# Reviewing a minibinder against a BadM/Rrf2 family regulator

The starting design is a 70-residue minibinder that rests two helices and its N-terminal loop against a bacterial BadM/Rrf2 family transcriptional regulator. Every structure and outcome here is computed, and no binding has been measured.

Target: MKLTAFTDYSLRVLIYLAADPDRRATIAEICRAFDIKENHLTKVVHHLGKRGWVATTRGKGGGLVLAKAASEICVGHVVRDTEGQAAPAECFAQEESSCAIVSCCRLKGVLAEAVKAFYAVLDRYTLADITRNPRELAGILHIHRPQVATAIA

Starting design: DEEFPEEFDEMLDDLKRRFTRLMRRKRRRGELSDDLAFATTDEGINFAWELRFLEALDGGMEEFLAFLAQ

Modelled complex:
């Protein structure tokens, strides 16, 4: 099962912010932590902001933060949202009476069950559950007090 | 879906370069507005870029382009 790069980056942003929820981050520092292009992360952060998972604060001491507690962010909801139309097979997502592969109804049913099970697992976890050891996570991600977050003037 | 089209990369790089150049000029001339007065370093200018570009993507592109034309 491959998640899209958009979903992967979305989860990385959320994990980064959850590792030190009191510290505000910049797009530039998260890009450095994960070696992600700024252009890509900007689009991801914009989407997460529209969905109410990330907030920006302006001016002195500003930056990116989680918009709600990590314990209130369901992993399954995030992945479902960022995958959008992510069905395992096109015929599952676009089934019509004229579909040339309608004869694959048994396969479609098995794939639908697999997708349901996938999200059933993810729905059991919050962002807090997957970031339970924030000190160790901060060390792995090389999170330091950013000059922007502590010295924004 | 195409998650990260190449045209977005080129547009963003151009806009960021123009924003940075404009902000450095305004800083040098003491012309920063109150809401941008925190942008006294290159790091602060980059943060101002992040905020303004996120606002532009959220329906404020005309206003942002007008700012860049200053």
């Amino acid at each position: 099962m491959k998640l899209t790069a958009f979903t992967d980056y979305s989860l990385r942003v959320l994990i980064y912010l959850a590792a030190d929820p009191d510290r505000r981050a910049t797009i530039a520092e998260i890009c450095r932590a994960f070696d992600i292009k700024e252009n890509h992360l900007t689009k991801v952060v914009h989407h997460l902001g529209k969905r109410g998972w990330v907030a920006t604060t302006r001016g002195k001491g500003g930056g990116l933060v989680l918009a709600k507690a990590a314990s209130e962010i369901c992993v399954g909801h995030v992945v479902r949202d960022t995958e959008g139309q992510a069905a395992p097979a096109e015929c599952f997502a676009q089934e019509e009476s004229s579909c040339a592969i309608v004869s694959c109804c048994r396969l479609k049913g098995v794939l639908a069950e697999a997708v349901k099970a996938f999200y059933a697992v993810l729905d059991r976890y919050t962002l807090a559950d997957i970031t339970r050891n924030p000190r160790e996570l901060a060390g792995i991600l090389h999170i330091h007090r950013p000059q922007v977050a502590t010295a924004i003037a | 879906d195409e998650e990260f089209p190449e045209e977005f990369d080129e547009m963003l790089d151009d806009l960021k370069r123009r924003f940075t150049r404009l902000m450095r000029r305004k800083r040098r001339r003491g012309e920063l507005s109150d809401d941008l007065a925190f942008a006294t370093t290159d790091e602060g200018i980059n943060f101002a870029w992040e905020l303004r570009f996120l606002e532009a993507l959220d329906g404020g592109m005309e206003e942002f382009l007008a700012f860049l034309a200053q």

The binder's Phe4 lies among target Ala5, Phe6, Tyr9, His40 and Val44. On its first helix, Phe8, Asp9 and Leu12 gather around target Asn39, while Lys16 forms a salt bridge with target Glu38. On its second helix, Glu50 hydrogen-bonds to the backbone of target Ile27 and Ala28, Leu54 meets target Val45 and His46, and Glu55 pairs with target Arg58. All changes are made to the binder, each time starting from the best design so far, the current lead.

## Ala9 and Met38

With alanine in place of Asp9 and methionine in place of Phe38, the candidate is predicted to underperform the starting design. Asp9 hydrogen-bonds to target Asn39, and Phe38, in a loop, rests on target Gly59. Either loss could matter, but the candidate cannot be placed reliably enough to tell.

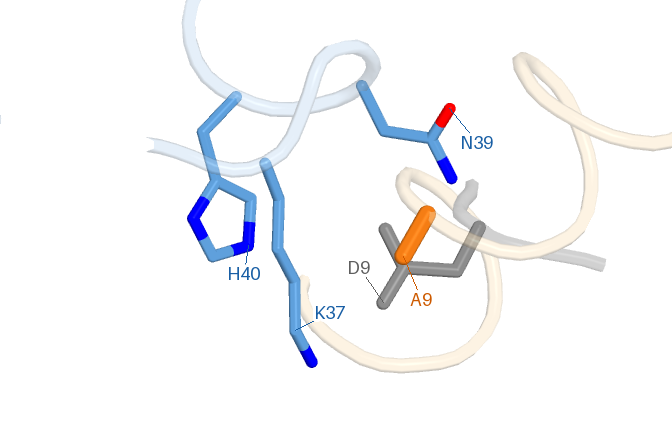
Alanine in place of Asp9, overlaid on the earlier pose, with the old side chain gray, the new one orange and target Lys37, Asn39 and His40 blue. The close-ups each come from a single predicted structure, whose polar contacts are dashed; the text goes by what most predictions agree on, which may be fewer bonds.

## Asp5 and Trp8

Relative to the starting design, aspartate in place of Pro5 and tryptophan in place of Phe8 raise predicted affinity, and both are kept. Trp8 retains the packing against target Asn39, adds a hydrogen bond to its backbone and reaches target Lys43. Pro5 only grazes that lysine, and Asp5 has no steady contact. The larger ring, with an NH donor that phenylalanine lacks, is a plausible explanation, though neither change is tested alone.

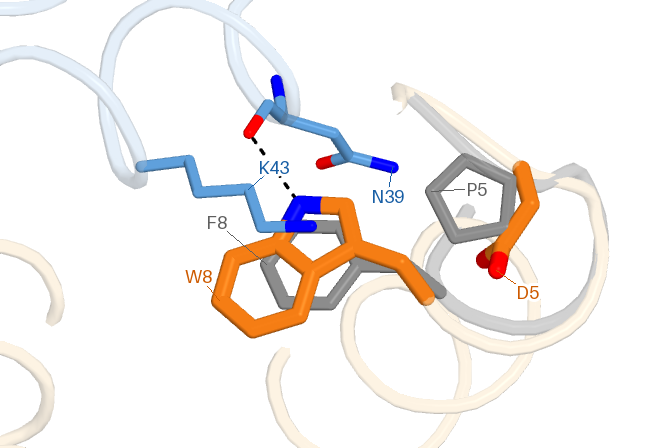
Tryptophan in place of Phe8 and aspartate in place of Pro5, beside target Asn39 and Lys43.

## Met50 and Ile54

Methionine in place of Glu50 and isoleucine in place of Leu54 greatly destabilize the modelled complex. No dependable pose emerges. Methionine is unlikely to reproduce the glutamate's hydrogen bonds to the target backbone, and isoleucine's different branching may fit poorly against target Val45 and His46.

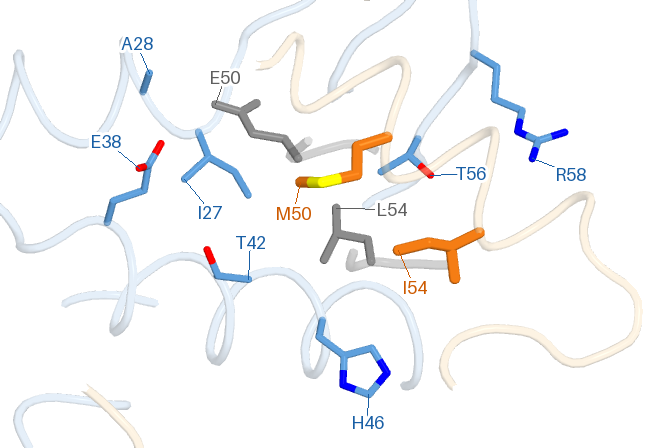
Methionine in place of Glu50 and isoleucine in place of Leu54, overlaid on the earlier pose near target Ile27, Ala28 and His46.

## Tyr12

Owing to tyrosine in place of Leu12, the predicted complex strengthens, and this candidate becomes the current lead. Leucine touches target Asn39 and Thr42; tyrosine keeps both and extends to target Glu38. The ring probably helps by covering more of this target helix, although nearby polar contacts also rearrange.

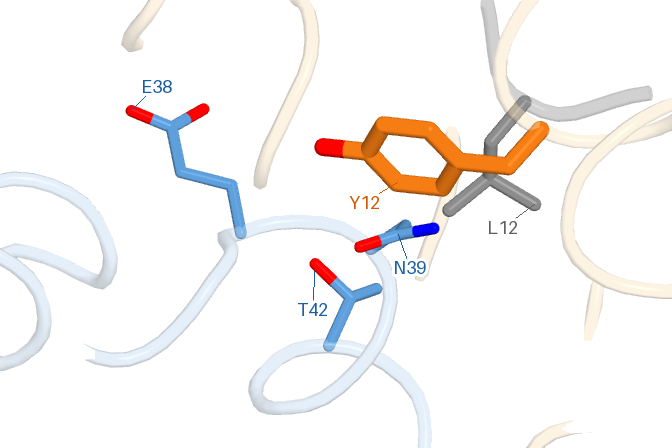
Tyrosine in place of Leu12, with target Glu38, Asn39 and Thr42.

## Asn1 and Glu12

Given asparagine in place of Asp1 and glutamate in place of Tyr12, the candidate is expected to fall far short of the current lead. Its placement is uncertain. Asp1 only brushes target Ala5, so suspicion falls on losing the tyrosine ring and putting a negative charge beside target Glu38.

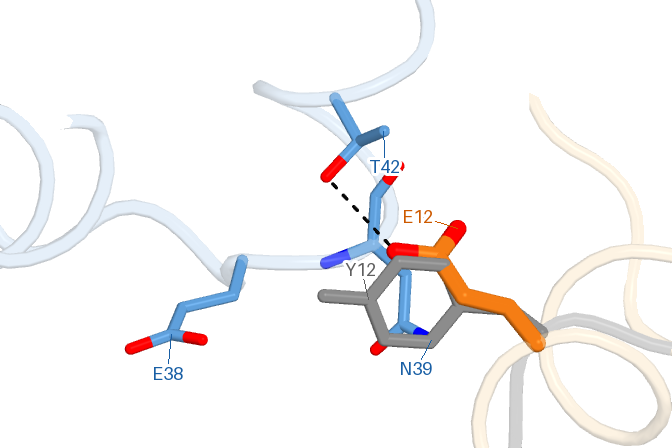
Glutamate in place of Tyr12, with target Glu38, Asn39 and Thr42.

## Val9 and Pro54

Valine in place of Asp9 and proline in place of Leu54 roughly match the current lead in the prediction and are not adopted. Valine trades hydrogen bonds to target Asn39 and His40 for packing against that asparagine. Proline loses target Val45 and hardly reaches His46. New interactions may compensate: binder Tyr12 hydrogen-bonds to target Thr42, and binder Asp58 engages target His46 and Lys50.

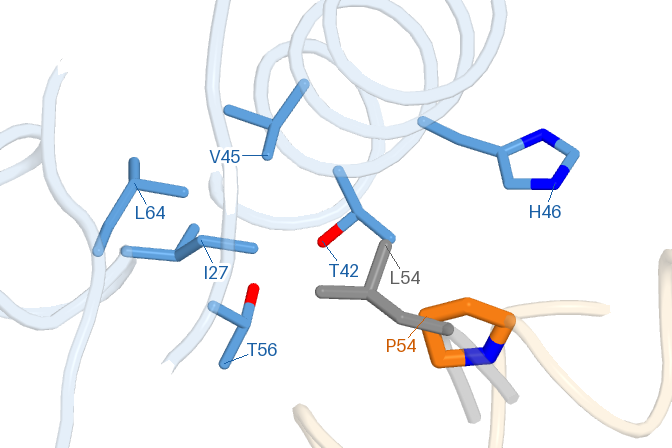
Proline in place of Leu54, near target Thr42, Val45 and His46.

## Met37

Methionine in place of Ala37 keeps predicted affinity about level with the current lead, which stands. Neither side chain makes steady contact with the target, so this loop position probably contributes little.

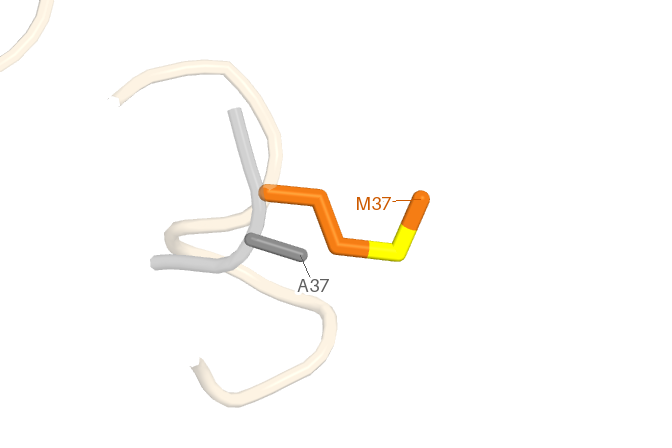
Methionine in place of Ala37, with no target residue close enough to draw.

## Ser12

Serine in place of Tyr12 severely destabilizes the computed complex, leaving no trustworthy pose. Serine keeps a hydroxyl but is presumably too short to span target Glu38, Asn39 and Thr42. This isolated change suggests that tyrosine's bulk and reach matter.

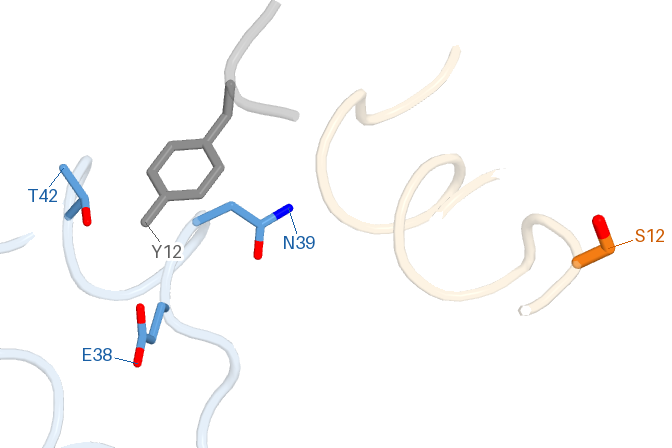
Serine in place of Tyr12, overlaid on the earlier pose beside target Glu38, Asn39 and Thr42.

## Arg4 and Phe50

With arginine in place of Phe4 and phenylalanine in place of Glu50, the predicted complex weakens sharply. The new contacts are unresolved. Arginine would bring charge into the largely nonpolar patch around target Phe6, Tyr9 and Val44, while phenylalanine cannot replace the hydrogen bonds to target Ile27 and Ala28. Either could be responsible.

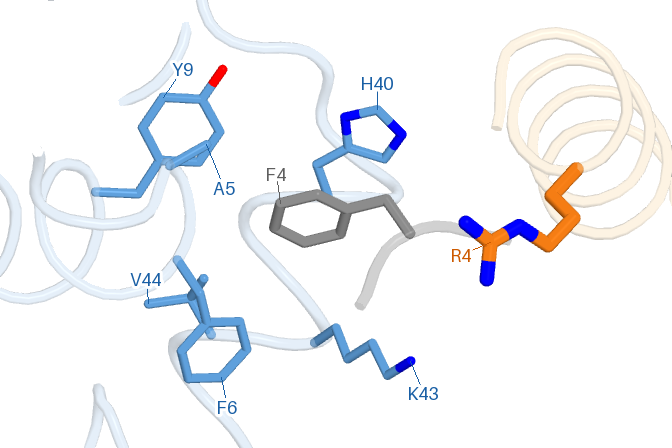
Arginine in place of Phe4, overlaid on the earlier pose among target Phe6, Tyr9, His40 and Val44.

## Met1 and Phe46

Given methionine in place of Asp1 and phenylalanine in place of Asn46, binding is expected to fall short of the current lead's. Position 1 shifts its faint contact from target Ala5 to Glu83, and position 46 loses a light touch on target Ala28 and Glu38. Such marginal contacts do not explain the decline.

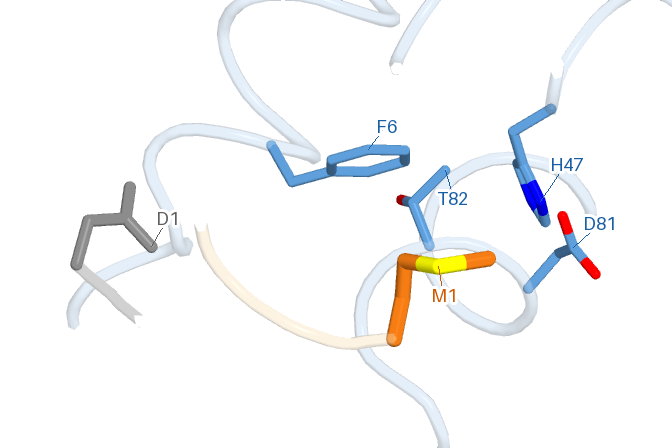
Methionine in place of Asp1, with the old binder overlaid on the new pose near target Phe6, His47, Asp81 and Thr82.

## His50 and Met52

Histidine in place of Glu50 and methionine in place of Arg52 are predicted to outperform the current lead, and both carry forward. His50 gives up the backbone hydrogen bonds but stays against target Ile27 and hydrogen-bonds to target Glu38. Replacing an acid with a donor beside that carboxylate may be the benefit. Neither residue at position 52 contacts the target steadily here, though an indirect contribution is possible.

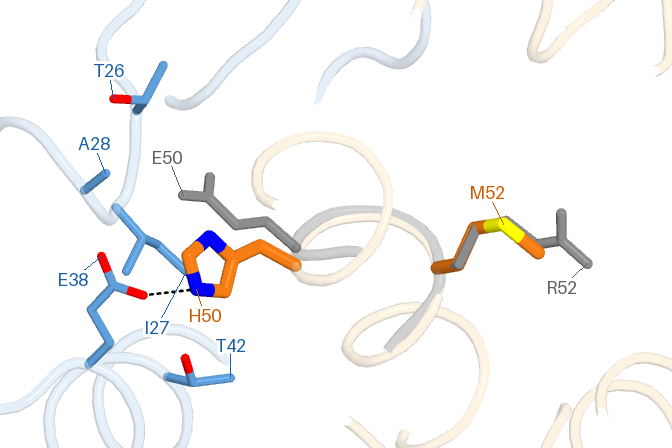
Histidine in place of Glu50 and methionine in place of Arg52, with target Ile27, Ala28 and Glu38.

## Ser35 and Phe57

Against this new lead, serine in place of Asp35 and phenylalanine in place of Leu57 lower predicted affinity considerably. Ser35 loses a glancing contact with target Arg58, while Phe57 rests on target His46 as leucine does. Lost charge attraction or awkward bulk might contribute, but the contacts leave the size of the drop unexplained.

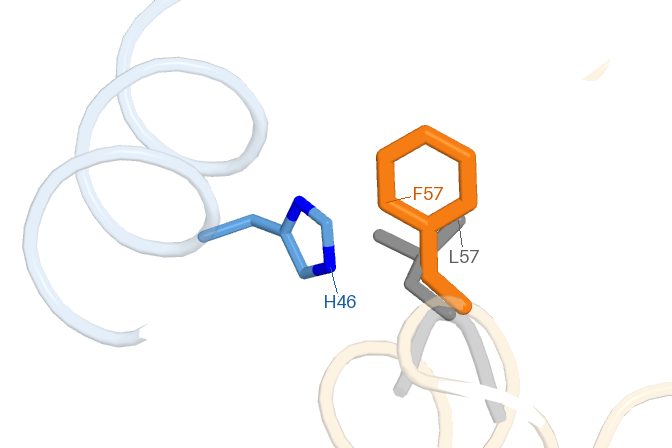
Phenylalanine in place of Leu57, beside target His46.

## Phe8 and Leu12

Phenylalanine in place of Trp8 and leucine in place of Tyr12, both reversions, strongly destabilize the modelled complex. Phe8 still meets target Lys43 but loses the hydrogen bond to the backbone of target Asn39. Leu12 keeps that asparagine and loses target Glu38 and Thr42. The larger side chains appear to remain important alongside the altered second helix.

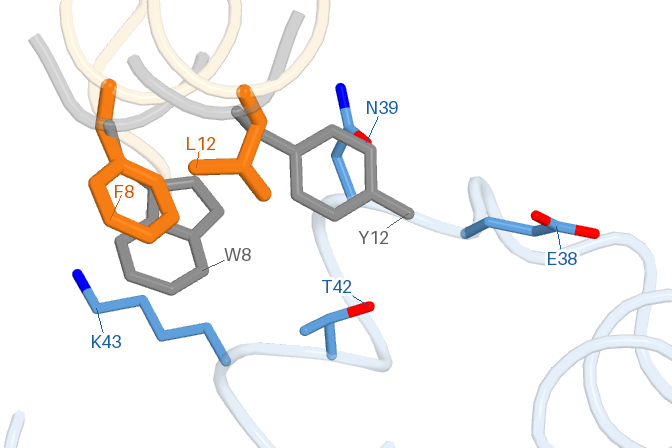
Leucine in place of Tyr12 and phenylalanine in place of Trp8, with target Glu38, Asn39, Thr42 and Lys43.

## Met38 and Glu54

Owing to methionine in place of Phe38 and glutamate in place of Leu54, the computed complex weakens greatly. Met38 leaves target Gly59. Glu54 hydrogen-bonds to target His46 but lacks leucine's packing against target Thr42 and Val45. A carboxylate may suit that partly nonpolar surface badly, although Met38 also appears in an earlier decline and could share the blame.

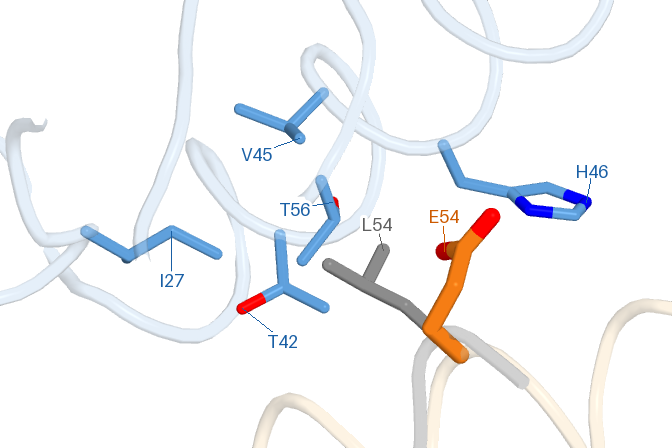
Glutamate in place of Leu54, near target Thr42, Val45 and His46.

## Phe57 and Ile58

With phenylalanine in place of Leu57 and isoleucine in place of Asp58, the candidate is expected to bind far less well than the current lead. Leu57 sits against target His46 and Asp58 skims it; their replacements cannot be located with confidence. Phe57 now features in two large declines, which casts suspicion on it without isolating it.

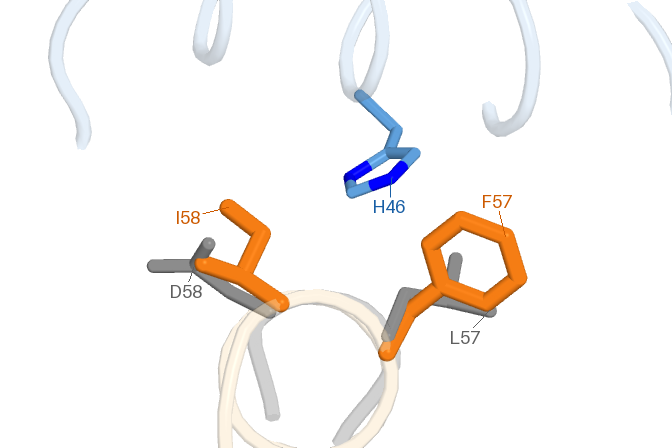
Phenylalanine in place of Leu57 and isoleucine in place of Asp58, overlaid on the earlier pose beside target His46.

## Val4 and Phe54

Valine in place of Phe4 and phenylalanine in place of Leu54 underperform the current lead in the prediction. Phe54 preserves leucine's contacts and adds target Ile27, whereas Val4 loses the whole patch around target Phe6 and Tyr9. The vacated patch seems the likelier cause.

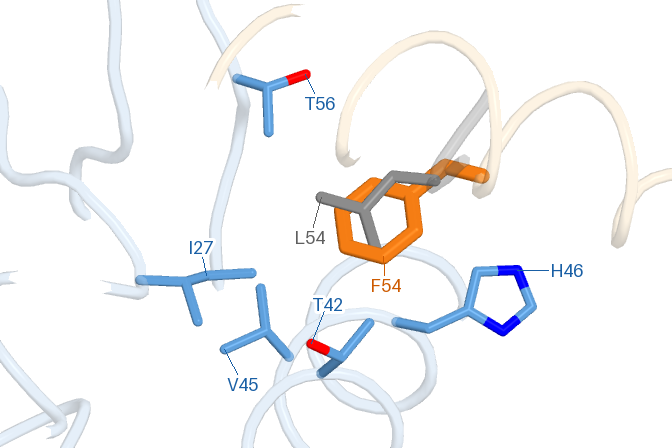
Phenylalanine in place of Leu54, near target Ile27, Thr42, Val45 and His46.

## Tyr4 and Thr54

Compared with the current lead, tyrosine in place of Phe4 and threonine in place of Leu54 lower predicted affinity steeply. Tyr4 holds none of phenylalanine's contacts, perhaps because the patch cannot accommodate its hydroxyl. The shorter Thr54 loses target Val45 and only brushes Thr42 and His46, so packing suffers at both sites.

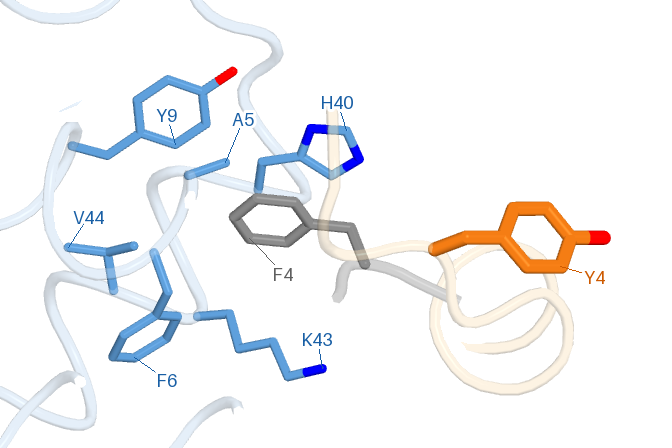
Tyrosine in place of Phe4, with target Phe6, Tyr9, His40 and Val44.

## Ser1 and Asp47

Given serine in place of Asp1 and aspartate in place of Phe47, the candidate is expected to surpass the current lead, and both changes are kept. Position 1 moves from target Ala5 to Glu83, an approach perhaps eased by removing its negative charge. Binder Glu2 gains packing against target Phe6 and His47 and a backbone hydrogen bond with target Thr82. Asp47 keeps target Thr26 but gives up Gly62 and Gly63. The better-seated N-terminus may explain the gain, but the two changes cannot be separated.

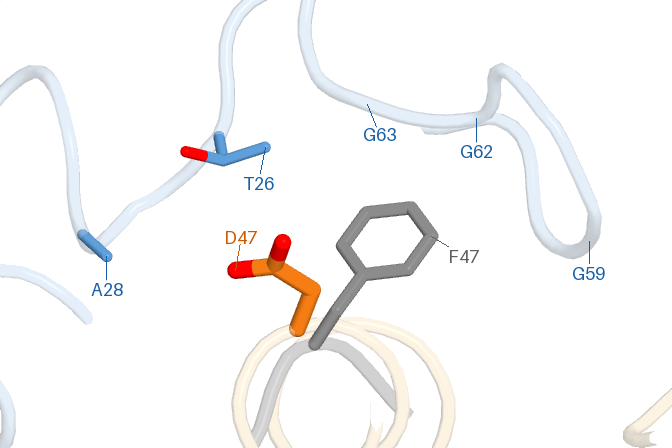
Aspartate in place of Phe47, near target Thr26, Gly62 and Gly63.

## The resulting design and what the target favors

That candidate is the best overall, with a confidently modelled interface and far better predicted binding than the start. It carries Ser1, Asp5, Trp8, Tyr12, Asp47, His50 and Met52. In this complex, binder Asp5 forms a salt bridge with target Lys43, and binder Met52 reaches target Arg58.

Final design: SEEFDEEWDEMYDDLKRRFTRLMRRKRRRGELSDDLAFATTDEGINDAWHLMFLEALDGGMEEFLAFLAQ

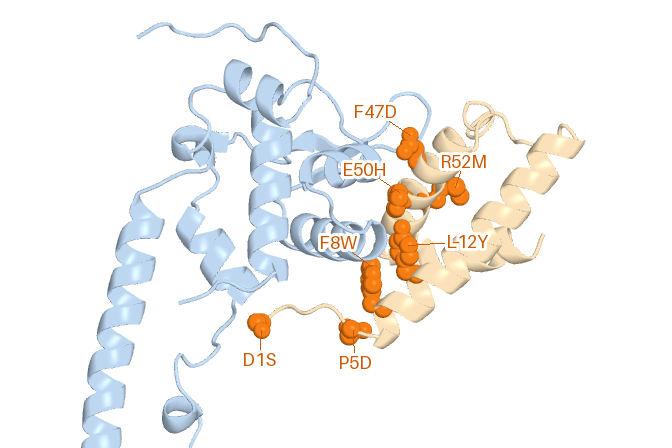
The final complex, with the target pale blue, the binder pale orange and side chains that differ from the start as orange spheres.

The predictions favor large aromatics on the binder's first helix, facing target Glu38 through Lys43. Tyr12 has the clearest support, since it beats both leucine and serine in single changes. Trp8 adds a donor for the target backbone, though it is tested only in pairs. At binder position 4, phenylalanine is favored for the patch around target Phe6 and Tyr9; candidates with arginine, valine or tyrosine there all decline, each with a second change.

On the binder's second helix, the predictions favor histidine at position 50, near target Glu38, and retaining leucines at 54 and 57, against target His46. Position 54 has some latitude, since a proline candidate holds level. The best design also keeps salt bridges from binder Lys16 to target Glu38 and from binder Asp35 and Glu55 to target Arg58. The predictions argue against small or acidic residues at binder position 12 and, on paired evidence only, against methionine at 38, methionine or phenylalanine at 50, polar residues at 54 and phenylalanine at 57.